# Reshaping a minibinder's interface with an ArsR-type protein

The target is a helix-turn-helix (HTH) ArsR-type domain-containing protein from Methylobacteriaceae. Its binding site combines an N-terminal loop, neighboring helical surfaces and the end of the chain.

Target sequence: MEPSRPFASRRLLRAIEAALGRDGSITPLSLAELPKKMGVLSQEKRFLTFTFLLHAPSALTSQEIAEAIKDQHSNVLRNLHVLTAENLLVVEQDPVTSIYRYAINRITVGQIVAYFTVT

The binder is a 90-residue minibinder that meets this site mainly through helix 1 and strands 1 and 4.

Starting binder sequence: QYLRLSEEDPEEAEAMARFAINQVRYLQRLDAAEGKSEGAELRVRREGRKLEVYYGDEPVFRALFDSEEFARKYFEFFRKNLKDARFIEV

This is the structural model for those sequences.
Amino acid sequence: MEPSRPFASRRLLRAIEAALGRDGSITPLSLAELPKKMGVLSQEKRFLTFTFLLHAPSALTSQEIAEAIKDQHSNVLRNLHVLTAENLLVVEQDPVTSIYRYAINRITVGQIVAYFTVT
Amino acid sequence: QYLRLSEEDPEEAEAMARFAINQVRYLQRLDAAEGKSEGAELRVRREGRKLEVYYGDEPVFRALFDSEEFARKYFEFFRKNLKDARFIEV
């Protein structure tokens, strides 16, 4: 009996591990939580946004992201909100400027990688 | 190991196939960033109920569909969405 699970290539997982840095013990994401996160990442522009942020050296504004991936700002905002709602990103508000910036949720993404590494 | 896909959950099948396409395009961007302008050969292979997608030697999709008809549907889905691939039926 084999459980149904998403397929992720080894090269993708290694790229994510390299981008995150491998500190500490990380609890694998449960199989129950994984399908919805992978479904969110099945959309082309959300995946592009996610992998762009994966390689970004710092958190970025929605306008910086829109310019970088060459997409309309409203589309980028919608995709950022979906990714954030699924805990794939975190949002931080600059305490001085009140501007919002988005980054990879390193905990959640590490749990995804840990799931694929353990199973 | 093969992802099991069923007509009972067609949204999962489409999501997983689209995720595979996303992985291909990501790997192509990584190769381009490393100066490998042509990248690797993309292949889509179906054998009965099994459907596989490879970027070079790297599998990015390996699924066992619950019928040949369902597997053929996604072979054609990849034909429409990965036009730069070599398509193989066994």
């Amino acid at each position: 009996m084999e459980p149904s699970r998403p397929f992720a290539s080894r090269r993708l997982l290694r790229a994510i591990e390299a981008a995150l840095g491998r500190d500490g013990s990380i609890t694998p994401l449960s199989l129950a939580e994984l399908p919805k996160k992978m479904g969110v990442l099945s959309q082309e522009k959300r995946f592009l946004t996610f992998t762009f942020l994966l390689h970004a050296p710092s958190a970025l504004t929605s306008q910086e992201i829109a310019e970088a991936i060459k997409d309309q700002h409203s589309n980028v905002l919608r995709n950022l909100h979906v990714l954030t709602a699924e805990n794939l990103l975190v949002v931080e508000q600059d305490p001085v400027t009140s501007i919002y910036r988005y980054a990879i949720n390193r905990i959640t993404v590490g749990q995804i990688v840990a799931y694929f590494t353990v199973t | 190991q093969y992802l099991r896909l069923s007509e009972e959950d067609p949204e999962e099948a489409e999501a997983m196939a689209r995720f595979a396409i996303n992985q291909v395009r990501y790997l192509q961007r990584l190769d381009a960033a490393e100066g490998k302008s042509e990248g690797a050969e993309l292949r889509v292979r179906r054998e009965g109920r099994k459907l596989e997608v490879y970027y070079g030697d790297e599998p990015v999709f390996r699924a066992l569909f619950d019928s040949e008809e369902f597997a053929r549907k996604y072979f054609e889905f990849f034909r429409k969405n990965l036009k730069d691939a070599r398509f193989i039926e066994v």

All structures and outcomes here are computational predictions, untested by experiment. Each design adds substitutions to the running best, initially the starting sequence. Residues belong to the binder unless marked as the target's.

## Helix 1 and its surroundings

The first design combines F19D, Q23L and R62G, which appear to impair predicted binding severely. In the starting design, F19 lies against target A8, M38, L41, S42 and F47, Q23 hydrogen-bonds to the backbone of target F7 and S9, and R62 rests on target F7. The variant cannot be placed reliably on the target. Putting a charge into the largely nonpolar surroundings of F19 is one plausible cause.

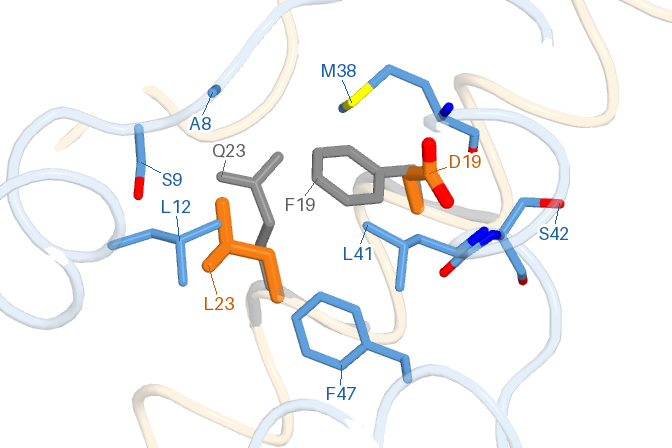
F19D and Q23L are overlaid on the earlier pose near target S9, M38, L41 and F47, with old side chains gray, new ones orange and target residues blue. The close-ups each come from a single predicted structure, whose polar contacts are dashed; the text goes by what most predictions agree on, which may be fewer bonds.

The effect of E8H with A15D on predicted binding is favorable. Position 8, in a loop, makes no lasting target contact in either form. A15 only grazes target G39 and S42, whereas D15 lies against both and hydrogen-bonds to that serine. A short carboxylate suits a hydroxyl partner, so this bond may explain the gain, although neither substitution is tested alone. Both are carried into the new running best.

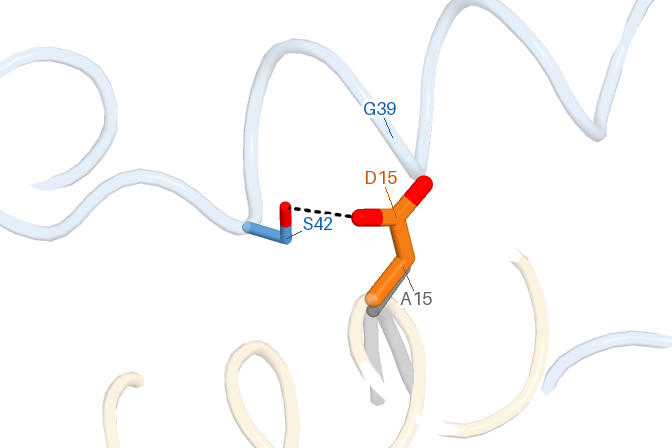
A15D is shown beside target G39 and S42.

The N22S and V60F variant is set against the running best, and its predicted binding is far inferior. N22 hydrogen-bonds to the backbone of target L41 and S42. Serine still touches target F47 but loses those bonds, probably for lack of reach. On strand 4, F60 settles against target S9 and R11, while back on the helix D15 loses its bond to target S42.

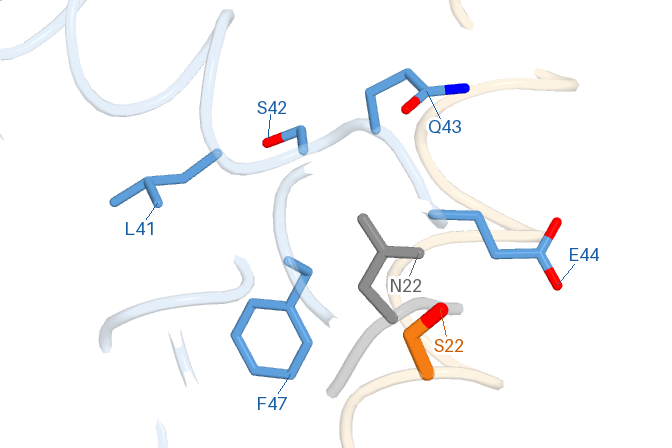
N22S is shown with target L41, S42 and F47.

N22Y with L30K appears to weaken modelled binding greatly. No dependable arrangement of the complex emerges, so the new contacts are unknown. L30 only brushes target R11 and H55, though a lysine there could repel the arginine. Tyrosine and serine differ widely in size but both lack the amide of N22, which may be what the target backbone needs.

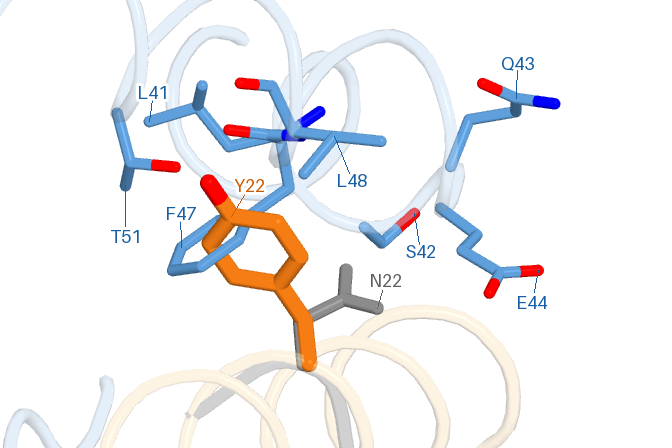
N22Y is overlaid on the earlier pose near target L41, S42, F47 and T51.

The predicted effect of D15P with Q23L is strongly detrimental. Proline gives up the bond to target S42 and may strain helix 1. Leucine cannot reproduce the bonds from Q23 to the backbone of target F7 and S9, and merely skims target F47. Contacts from L3, R4 and M16 to the target's N-terminal loop also disappear, suggesting a wider loosening.

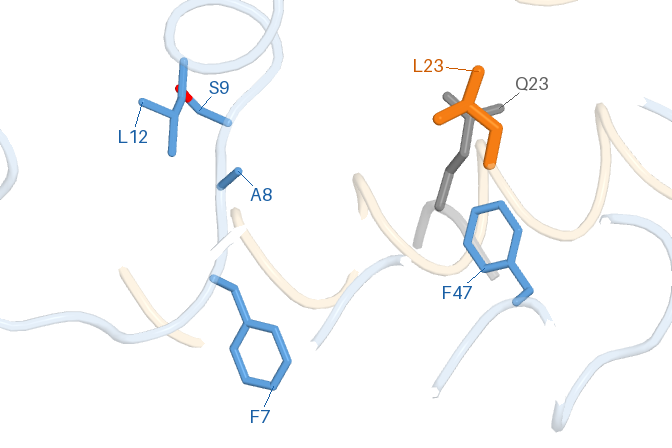
Q23L is shown with target F7, A8, S9, L12 and F47.

## The strands and the target-facing side of helix 1

Set against the running best, the R4F and F61W variant is predicted to bind far less well. W61 makes fuller contact with target F7, but the binder shifts and position 4 loses its backbone hydrogen bond to target S4. M16 and R18 also part from target P6 and S42, respectively. A local gain in packing can evidently come with losses across the interface.

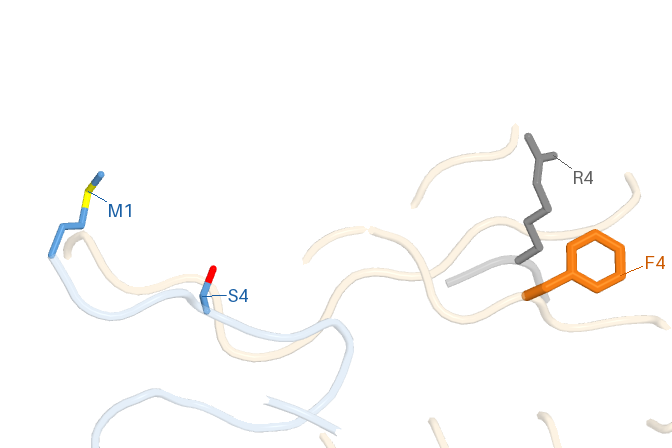
R4F is shown near target M1 and S4.

F19T with L30T appears to impair computed binding sharply, and the variant has no trustworthy placement. Threonine is probably too small to replace the ring of F19 among target M38, L41 and F47. Both substitutions also put β-branched residues into helix 1, which may destabilize it.

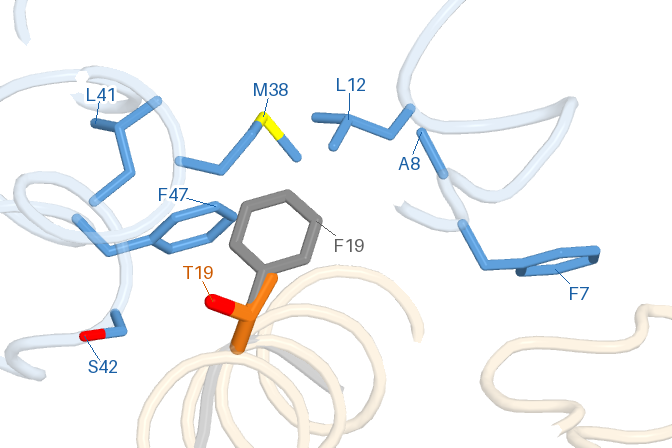
F19T is overlaid on the earlier pose among target A8, M38, L41 and F47.

The effect of R4H, Q23R and L30I on predicted binding is highly unfavorable. The modelled complex is too uncertain to show new contacts. Arginine can donate hydrogen bonds, but it is longer than glutamine and would bring positive charge near target R10 and R11. It may therefore be a poor stand-in for Q23, though the other substitutions could contribute.

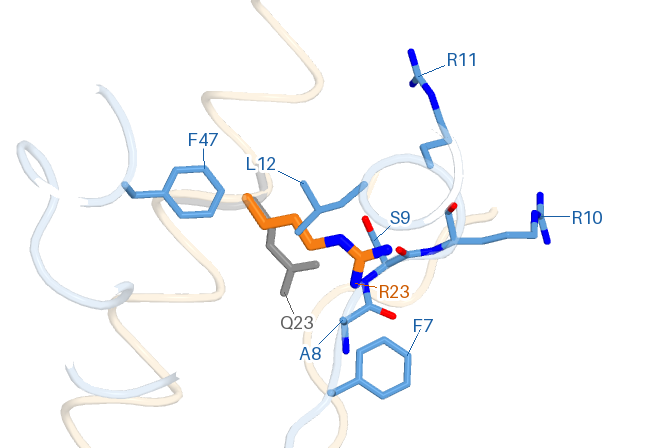
Q23R is overlaid on the earlier pose beside target residues F7 through L12 and F47.

The L3T, R4K and L27E variant is compared with the running best, and its predicted binding is far superior. L27 simply leans on target R11. E27 keeps that contact, adds a salt bridge and a backbone hydrogen bond with the same arginine, and hydrogen-bonds to target S9. On strand 1, T3 bonds to the backbone of target R5, while K4 preserves the backbone bond to target S4.

Elsewhere, E12 gains a bond to the backbone of target S4, and F19 trades target A8 for target P6, though E58 loses its bond to the backbone of target R11. Replacing leucines with polar groups seems to suit this polar, basic stretch of the target. The credit belongs to the set, and all three substitutions join the running best.

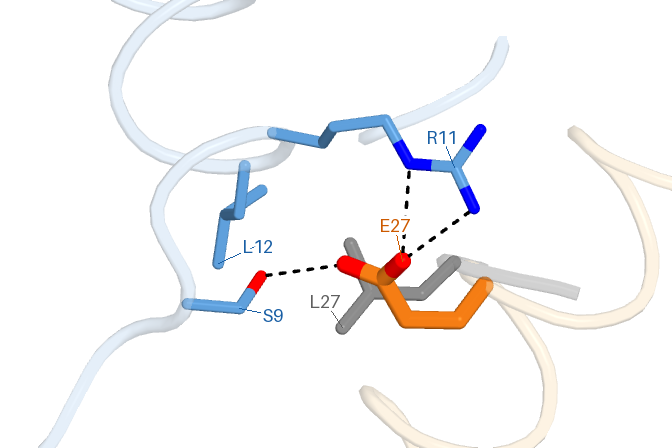
L27E is shown with target S9, R11 and L12.

## Along helix 1, from target S42 to target R11

Q23F with E27D appears to reduce predicted binding greatly. F23 touches target F7, A8, S9, L12 and F47, but cannot make glutamine's hydrogen bonds. D27 keeps the hydrogen bonds of E27 yet loses the salt bridge and packing with target R11, perhaps because it is one carbon shorter. T3, K4 and E12 also lose bonds to the target's N-terminal loop.

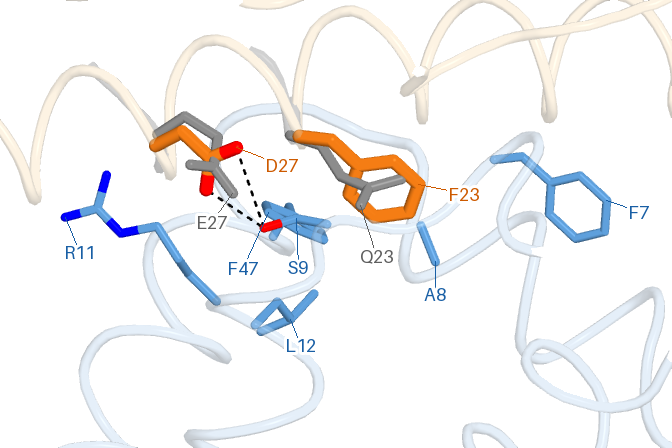
Q23F and E27D are shown with target F7, S9, R11, L12 and F47.

The modelled effect of Y2W with L30F on binding is very harmful. In the running best, Y2 hardly reaches target T117, and L30 lies against target R11. Larger rings might crowd these positions, but the variant has no reliable placement and the old contacts do not explain so large a loss.

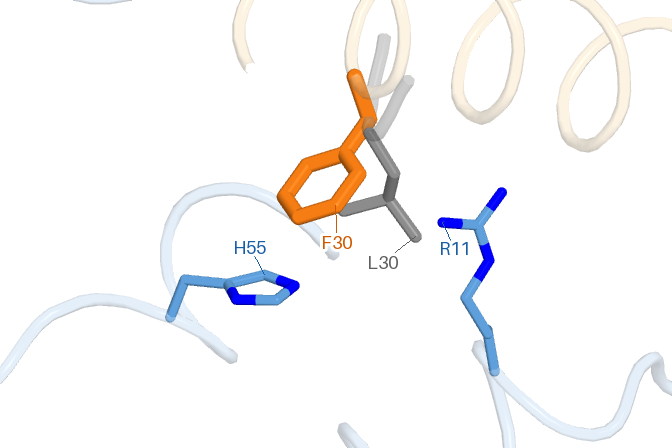
L30F is overlaid on the earlier pose near target R11 and H55.

The D15L, F19Y and L30H variant falls far below the running best in predicted binding, and its position on the target is unresolved. Leucine removes the group that bonds to target S42. Tyrosine adds a hydroxyl where F19 sits among target P6, M38, L41, F47 and F116. Together with the aspartate and threonine variants, this suggests a preference for a large, wholly nonpolar side chain at position 19.

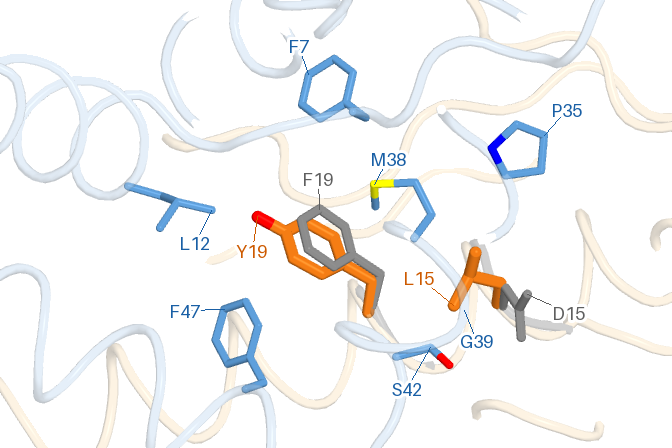
F19Y and D15L are overlaid on the earlier pose near target M38, G39, S42 and F47.

## Strand 4 and the flanks of helix 1

E12Y, P59L and R62E together appear to impair predicted binding heavily, leaving no credible model of the complex. In the running best, E12 hydrogen-bonds to target S4, P59 touches target F7 and T119, and R62 also lies on target F7. The substitutions may thus disturb the hold on the target's N-terminal loop from both helix and strand.

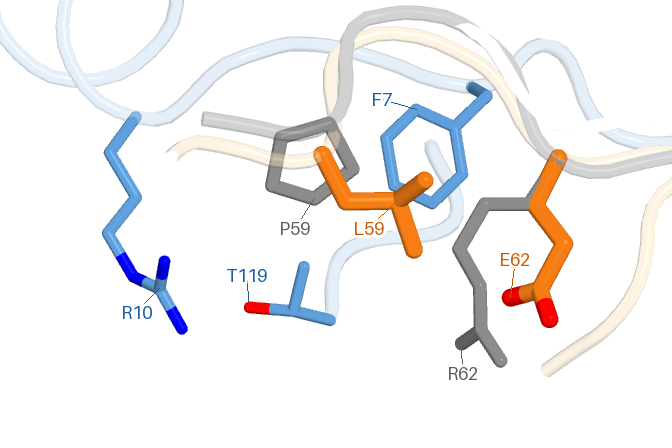
P59L and R62E are overlaid on the earlier pose near target F7, R10 and T119.

The effect of E27M with E58R on computed binding is strongly detrimental. E27 and E58 form salt bridges with target R11 and R10, respectively. Methionine removes one negative charge and arginine reverses the other. The new contacts cannot be determined, but a poorer charge match with these adjacent target arginines is a likely explanation.

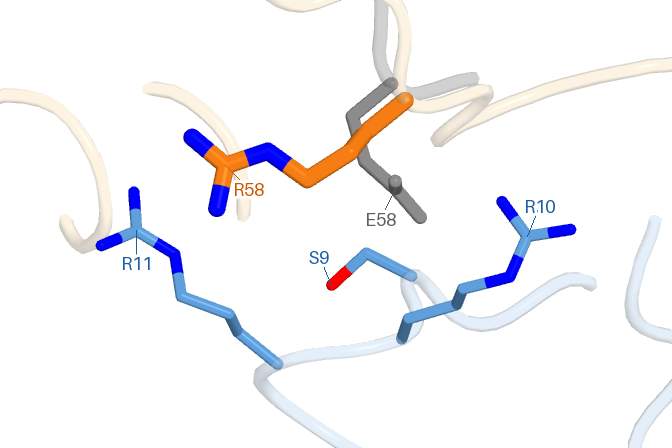
E58R is overlaid on the earlier pose beside target S9, R10 and R11.

Against the running best, the Y2W, L5I and R29E variant has far inferior predicted binding and finds no well-defined position. Y2 and L5 only graze target T117 and S4, respectively, while R29 rests on target L48. Glutamate offers that leucine a shorter hydrocarbon stem, but these modest contacts leave the size of the loss unexplained.

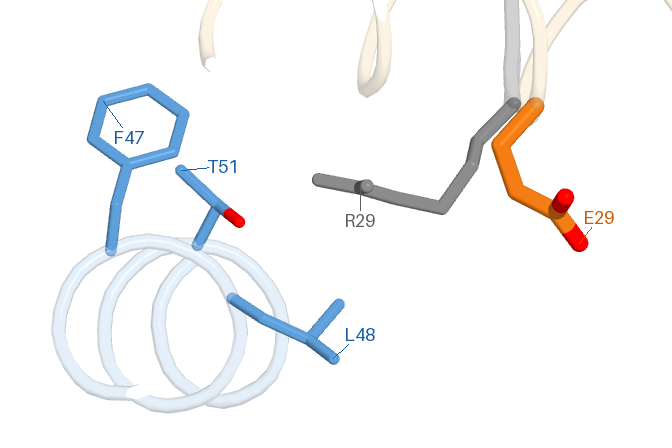
R29E is overlaid on the earlier pose near target F47, L48 and T51.

L5T, Q23M and E34D together appear to weaken predicted binding greatly. Position 5 remains at the fringe of target S4. M23 fits against target A8, S9 and L12 but lacks glutamine's bonds to the target backbone, and the shorter D34 loses the salt bridge from E34 to target R11. Similar size or identical charge, it seems, need not preserve a polar contact.

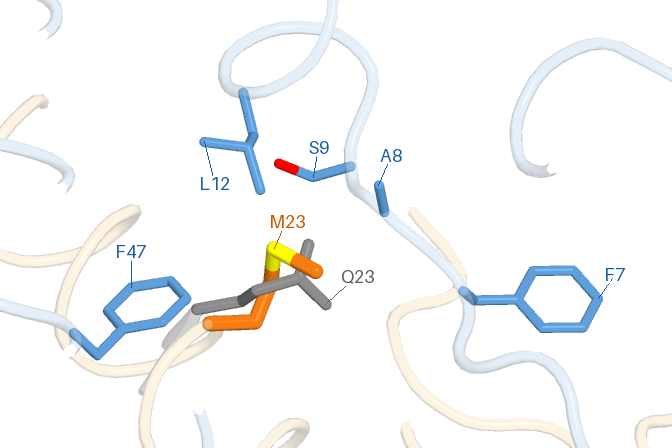
Q23M is shown with target F7, A8, S9, L12 and F47.

## The whole interface

The best design overall carries L3T, R4K, E8H, A15D and L27E. It is predicted to bind far better than the starting design, and its interface is modelled with confidence.

Final binder sequence: QYTKLSEHDPEEAEDMARFAINQVRYEQRLDAAEGKSEGAELRVRREGRKLEVYYGDEPVFRALFDSEEFARKYFEFFRKNLKDARFIEV

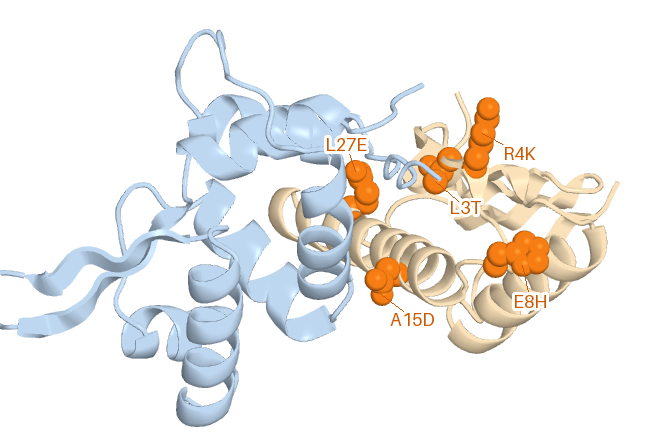
The final complex is shown with the target pale blue, the binder pale orange and side chains that differ from the start as orange spheres.

The predictions favor a binder whose helix 1 pairs aromatic packing with well-placed amides. F19 fills the nonpolar patch around target M38, L41 and F47, while Y26, never varied here, covers target L12, F47 and T51 and bonds to target H55. N22 and Q23 hydrogen-bond to the target backbone.

Around that center, the predictions favor acidic side chains with enough reach: E27, D31 and E34 for target R11, and E58 for target R10. They also favor hydrogen-bonding groups at T3, E12 and D15 for target R5, S4 and S42, respectively, with P59 and R62 kept against target F7.

Because substitutions always come in groups, each preference is an inference. With that caution, the predictions argue against replacing the amides at 22 and 23, shrinking F19 or making it more polar, shortening or removing the acids facing the target's arginines, and adding bulky rings at the edges of the interface.